# Fitting a minibinder to an aromatic, arginine-flanked site on a bacterial methyltransferase domain

This site posed a problem of mixed chemistry. On the target, a bacterial methyltransferase type 12 domain-containing protein, the greasy side chains of F15, I18 and F19 shared a surface with charged E12, R22 and R26 and a loop bearing H195 and R196. A binder had to cover the nonpolar part while accommodating the charges around it.

Target sequence: MRLPGMLRPTAERHFHSIFYLRHNARRQEHLATLGLDLGNKSVLEVGAGIGDHTQFFLDRGCKVLCTEPRGENLDVIRQRFGSNPNVTVDHLDLDGDLPAEAHQYDVVYCYGVLYHLSRPAEALAWMCDRAVDLLLLETCVSYSGEDEPFLVSERASSPSQAITGTGCRPSRVWVMNRLREKMPHVYVTATQPRHRQFPLDWRANGPIASTGLARAVFVASRAPLNLPTLVEELPMVQRRC

Starting binder, 76 residues: MSEKEKALWELMLRLIKIVDNARKKGLSKKETASLLRKELKRFMKEHGTYEYLKEMAENFDDSEIVDMAYALKRRM

Computed backbone of the complex, before any changes:
Amino acid sequence: MRLPGMLRPTAERHFHSIFYLRHNARRQEHLATLGLDLGNKSVLEVGAGIGDHTQFFLDRGCKVLCTEPRGENLDVIRQRFGSNPNVTVDHLDLDGDLPAEAHQYDVVYCYGVLYHLSRPAEALAWMCDRAVDLLLLETCVSYSGEDEPFLVSERASSPSQAITGTGCRPSRVWVMNRLREKMPHVYVTATQPRHRQFPLDWRANGPIASTGLARAVFVASRAPLNLPTLVEELPMVQRRC
Amino acid sequence: MSEKEKALWELMLRLIKIVDNARKKGLSKKETASLLRKELKRFMKEHGTYEYLKEMAENFDDSEIVDMAYALKRRM
Repeated sequence: MRLPGMLRPTAERHFHSIFYLRHNARRQEHLATLGLDLGNKSVLEVGAGIGDHTQFFLDRGCKVLCTEPRGENLDVIRQRFGSNPNVTVDHLDLDGDLPAEAHQYDVVYCYGVLYHLSRPAEALAWMCDRAVDLLLLETCVSYSGEDEPFLVSERASSPSQAITGTGCRPSRVWVMNRLREKMPHVYVTATQPRHRQFPLDWRANGPIASTGLARAVFVASRAPLNLPTLVEELPMVQRRC
Repeated sequence: MSEKEKALWELMLRLIKIVDNARKKGLSKKETASLLRKELKRFMKEHGTYEYLKEMAENFDDSEIVDMAYALKRRM
């Protein structure tokens, strides 16, 4: 029950917690501006971490299957939402065995997950097959204009790293093309979240940012979406939402 | 405690002191945020760039950076 050395969190953990919460808030702010119909939907949340995104959908009347590959994170999610009838919590590893016959959801939500995967194309295809209406996807990407997933190694000792030790930095082109293999209407957002990890100028620098992460948001839909916030062609310059 | 952790702990205490002093002096949120950004930039110039500190200094608005300092204080 009580652990020796269960001490005050480090200064770094305090700073990082504040940084992460703001990062999440900016992504949710952006999602809220897109004009998507997200009310009263069934949602598959992939890679929920400790469940910081789940409330966004609950506030909109959704029923959420909240999934995560790490057991310690699942424990936190269950403590947070265990008595909530609109949340189901389950294990899901997108690099694991993915069942061909699995339940479908109105919305599949996958933010900050894809770039940690060693088999991102299979994961995308599987998630598209789960989506009745929408797949909402955010990932780190390269600046490359090539149709490439760019597999990379990740340190296994970091809790935010890929479980297999291998992740990716796909190009925006690669993501769009993989989604188009499964979904009839694929968009990138015209705006970016108000966060530095979401660049505004894709013309800058080499295929992988030399000093930091670059992220993009994608929406794949079964029906056409006529929204000014969504575009079918990759913008080279964007604005904040 | 590592040298990195000692430096970050000192930074945390300095940020808290900045907001305490600013409140005592009746400084505006904008003035307080400017002092906090200056301290973050000074720290990174001396100790190297940290992604989360750079984000705080460059991309938090005045309310967010002041709230960050109060959040650090509450965790003490």

All structures and effects described here were computed, not measured by experiment. Each mutant was built from and compared with the template, meaning the best design up to that point.

## Helix 3 and the target's arginines

The paired L15V and E55Y substitutions were predicted to reduce affinity for the target. In the template, the binder's L15 in helix 1 rested against target F15, while E55 in helix 3 touched target F19 and R196 and formed a salt bridge with R22. Valine shortens the reach and tyrosine removes the charge, but the mutant had no reliable docked structure, and neither replacement could be singled out.

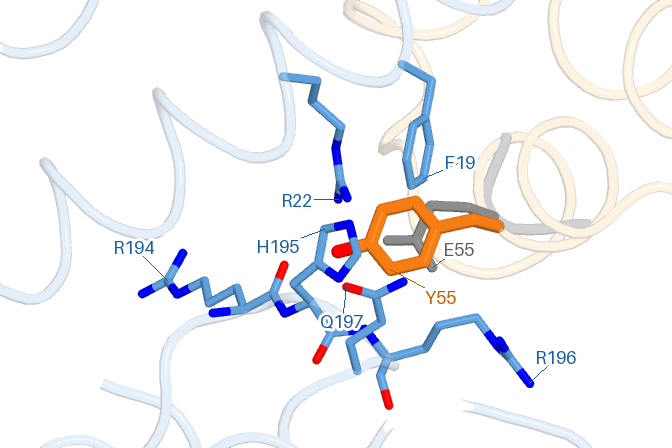
E55Y, overlaid on the template's pose near target F19, R22, H195 and R196, with the old side chain gray, the new one orange and target residues blue. These views use one predicted model apiece and draw its polar contacts as dashes; a bond that most other predictions lack is treated as absent in the text.

With N59D in place, predicted binding rose sharply. The binder's N59 had offered only a backbone hydrogen bond to target R22. Aspartate kept it, added a salt bridge to R22, and lay against target R196, hydrogen bonding to its backbone. Binder E58 also paired with R196. A carboxylate of much the same size as the amide apparently suited this position between arginines, and the mutant became the template.

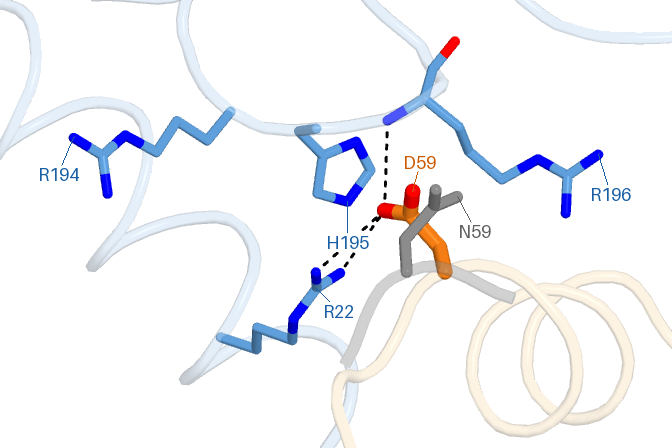
N59D beside target R22, H195 and R196.

Once E58R was introduced, the binder's hold was expected to loosen. The new salt bridge from position 58 to target R196 gave way to neighboring positive charges, and binder E55 lost contact with target H195. Repulsion was the likely cost, and E58 stayed.

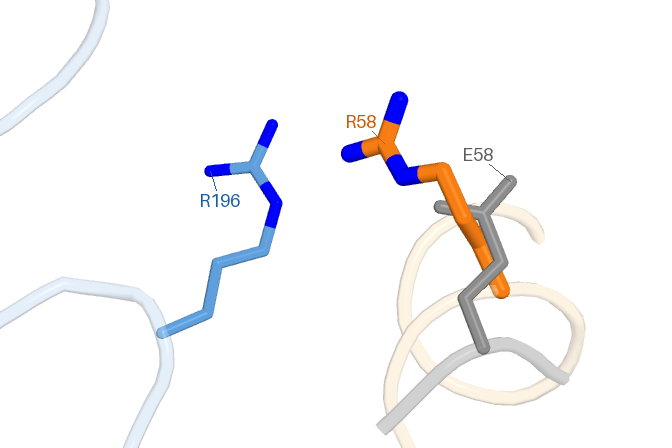
E58R next to target R196.

## Helix 1 and the end of helix 3

The M12I substitution lowered predicted affinity. The binder's M12 had lain across target A11, H14 and F15, whereas isoleucine reached only A11 and F15. Binder W9 picked up H14, but L8 came away from F15. The long, flexible methionine probably fitted this surface better than a shorter, branched side chain, and it was retained.

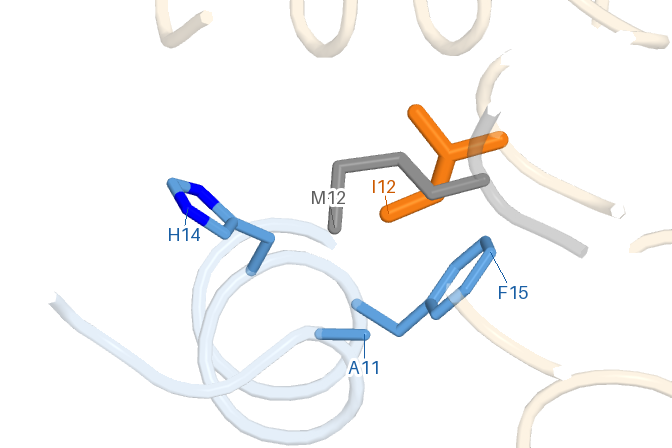
M12I against target A11, H14 and F15.

With D59L in place, modelled binding fell steeply. Leucine resembles aspartate in shape, but its side chain could supply neither the salt bridge to target R22 nor the hydrogen bond to the R196 backbone, and no dependable complex emerged. Together with the asparagine result, this suggested that position 59 needed polarity and preferably a negative charge.

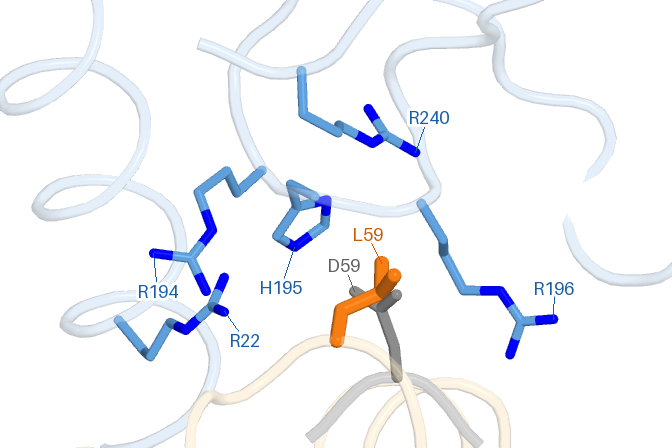
D59L near target R22, H195 and R196.

When F60D was present, the predicted hold loosened greatly. The binder's F60, in the loop after helix 3, had leaned on target R22. An acid beside an arginine might sound attractive, yet this mutant could not be placed on the target with confidence. The ring may have provided needed packing or supported the loop, so F60 stayed.

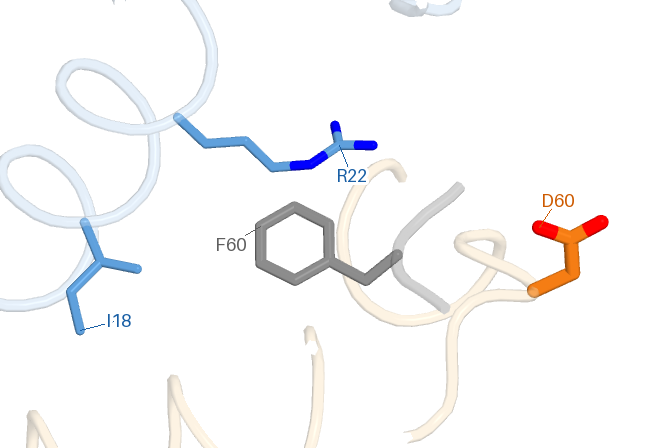
F60D, overlaid on the template's pose near target I18 and R22.

The L53E substitution was predicted to be about neutral for affinity. Binder L53 had touched target F15, while glutamate made no lasting target contact. Binder M56 and F60 gained contact with target F19, though M56 left I18 and Y52 lost its hydrogen bond to target E12. These shifts may have balanced out, and the template kept L53.

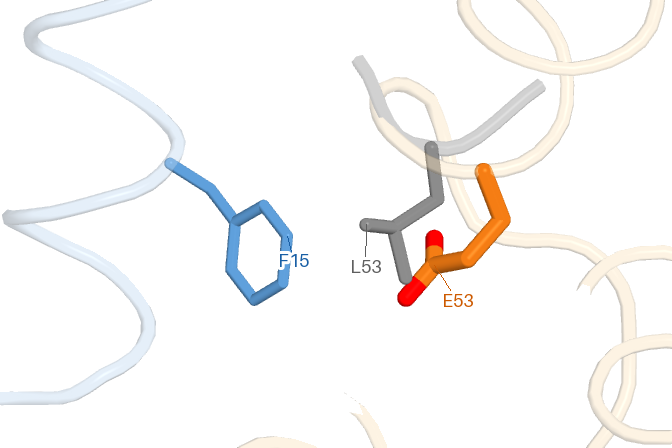
L53E near target F15.

## Helix 3 between F19 and the R196 loop

With E55D and M56F in place together, predicted binding rose. The binder's shorter D55 still touched target F19 and hydrogen bonded to H195, but its salt bridge went to R196 instead of R22, while E58 lost its own bridge to R196. Binder F56 covered target F15 and I18, as methionine had, and extended to F19, plausibly filling the aromatic patch more fully. The replacements were not tested separately, so the gain belonged to the pair, and both entered the template.

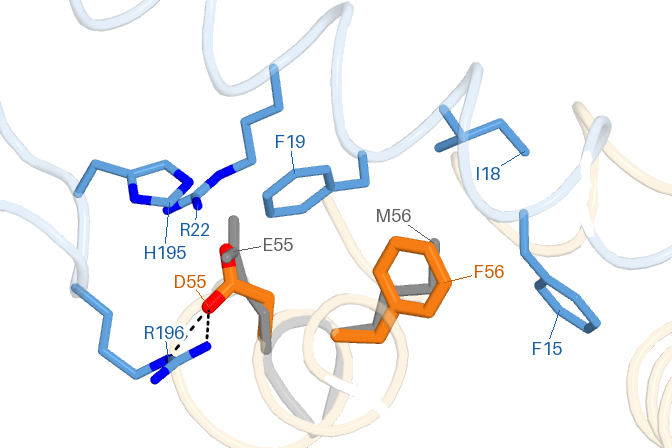
E55D and M56F among target F15, I18, F19, R22, H195 and R196.

Given E51W, the binder's grip was expected to stay roughly the same. Binder E51 had made a salt bridge and a backbone hydrogen bond with target R196. Tryptophan instead settled against target H16, F19 and Y20, and binder E58 resumed pairing with R196. Aromatic packing seemed to trade about evenly for the polar contacts, and E51 was kept.

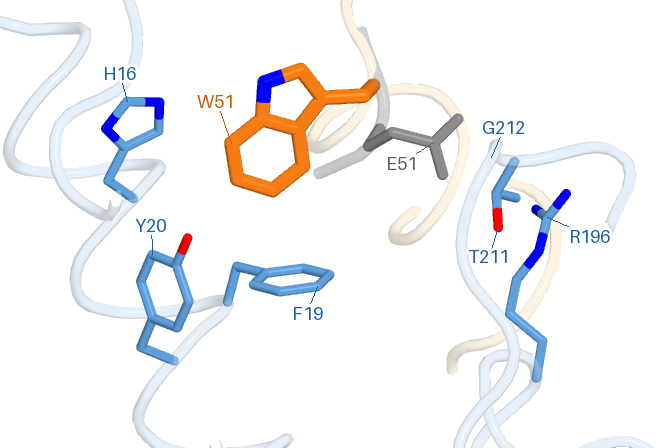
E51W with target H16, F19, Y20 and R196.

The D55L substitution caused a large drop in predicted affinity. Leucine touched target F19 and R196 but gave up aspartate's hydrogen bond to H195 and salt bridge to R196. Binder E51 also lost its bridge to R196, and Y52 its hydrogen bond to target E12. Although E58 again paired with R196, nonpolar contact at position 55 appeared to be a poor substitute for the acid, so D55 remained.

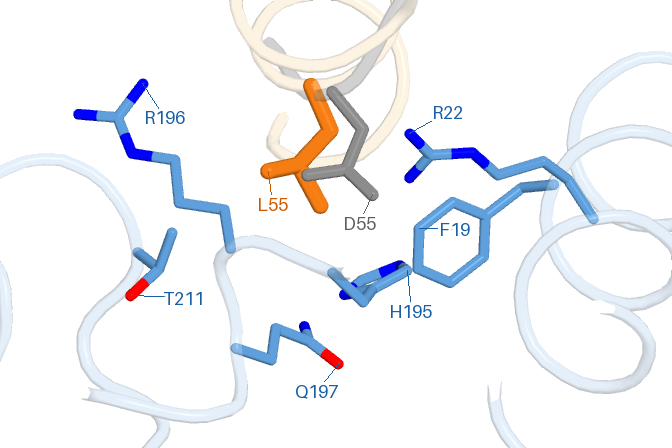
D55L near target F19, R22, H195 and R196.

With K54I in place, computed binding rose. The binder's K54 had lain against target R196, bringing like charges together. Isoleucine preserved the contact without the charge, which probably relieved repulsion while still covering part of the arginine. This mutant became the template.

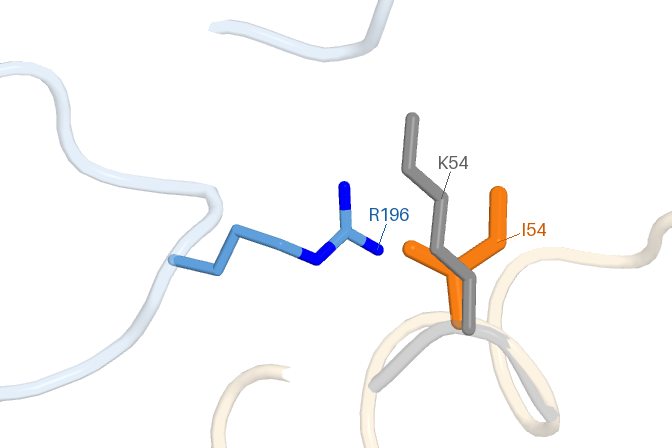
K54I against target R196.

## Helices 1 and 4 and the loop at F60

When K4E and E64Y were combined, the binder's hold was predicted to loosen drastically. Binder K4 in helix 1 had formed a salt bridge with target E12, and E64 in helix 4 had bridged to target R22 and R26. The first replacement reversed a charge and the second removed one. No trustworthy docked structure resulted, and the share of each in the loss stayed unknown.

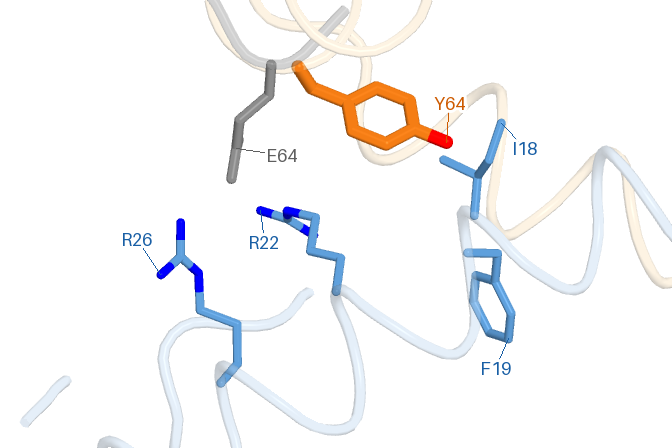
E64Y, overlaid on the template's pose near target I18, F19, R22 and R26.

The L15K and F60Q substitutions together reduced predicted affinity. The binder's K15 only grazed target F15, which leucine had packed against, while Q60 kept the contact with target R22. Binder D55 lost its bridge to target R196, and A71 left target I18. Poorer cover of the nonpolar patch may have contributed, but this pair alone could not settle the cause, and neither replacement was kept.

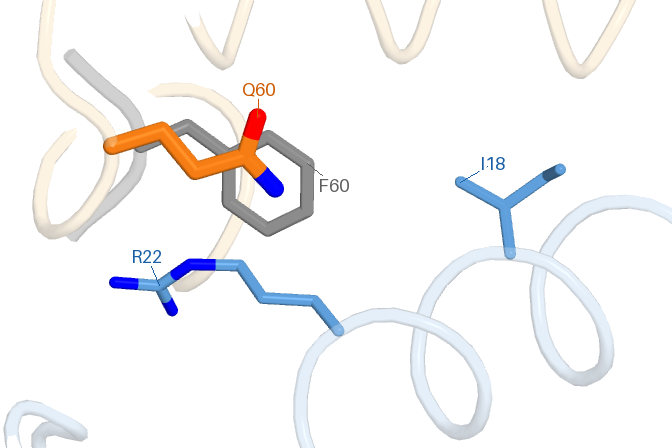
F60Q near target I18 and R22.

With R75I in place, predicted binding fell a long way. Binder R75 in helix 4 had lain along target H14, hydrogen bonding to its backbone and to S17. Isoleucine has neither that reach nor side-chain donors, which could explain why the mutant found no convincing position on the target. R75 stayed.

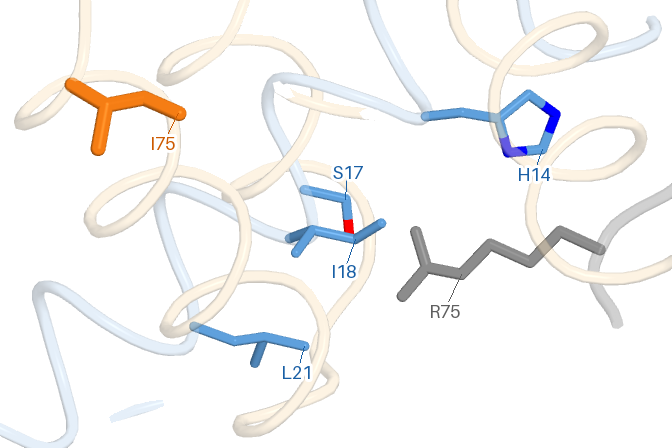
R75I, overlaid on the template's pose near target H14, S17, I18 and L21.

With L15K present on its own, the hold was expected to weaken severely. A charged side chain replaced the binder leucine that had met target F15, and no reliable complex was obtained. Lysine probably suited this nonpolar spot poorly. The contacts did not explain why the loss had been milder alongside F60Q, and L15 was retained.

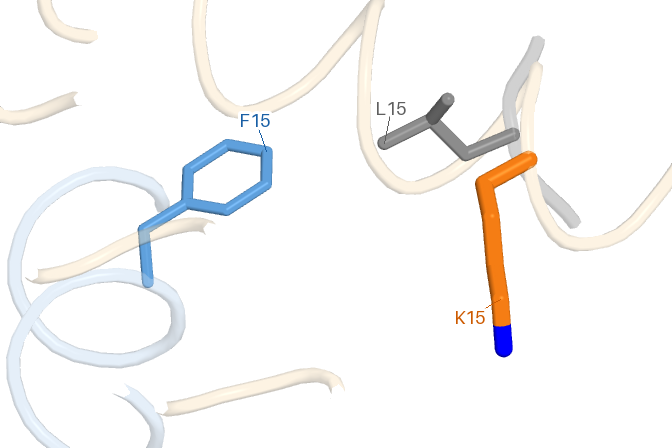
L15K, overlaid on the template's pose beside target F15.

## The whole interface

The best design overall carried K54I, E55D, M56F and N59D, all in helix 3. Its predicted binding was far better than that of the starting design, and its interface was modelled with confidence.

Final binder: MSEKEKALWELMLRLIKIVDNARKKGLSKKETASLLRKELKRFMKEHGTYEYLIDFAEDFDDSEIVDMAYALKRRM

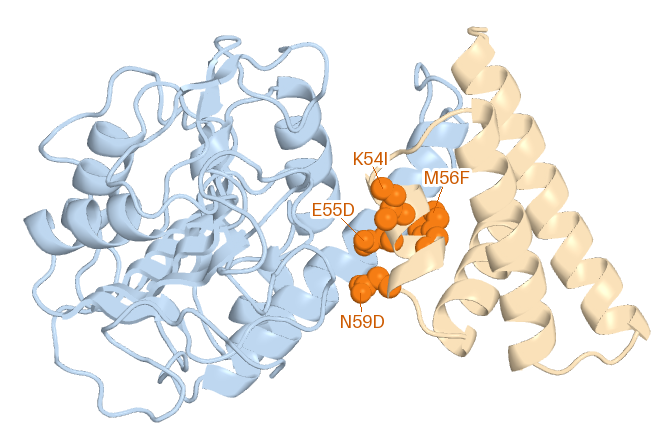
The final complex, with the target pale blue, the binder pale orange and the side chains that differ from the start as orange spheres.

The predictions favored a nonpolar center over target F15, I18 and F19, supplied by binder L8, L11, M12, L15, Y52, F56, M68, A71 and L72. Within it, methionine was preferred to isoleucine at 12, and leucine to lysine at 15. Toward target R22, H195 and R196, they favored acids at binder positions 55 and 59, glutamate over arginine at 58, and an uncharged, hydrophobic side chain at 54. At the margins, binder R75 supplied long-reaching hydrogen bonds to target H14 and S17, and F60 rested on R22. Binder K4 and E64 complemented the target's charges, though they were tested only together.

Binder positions 51 and 53 each tolerated a very different side chain. The changes to avoid, according to the predictions, were positive charge beside target R196, leucine in place of D55 or D59, lysine at 15, aspartate at 60, and loss of the polar arginine at 75.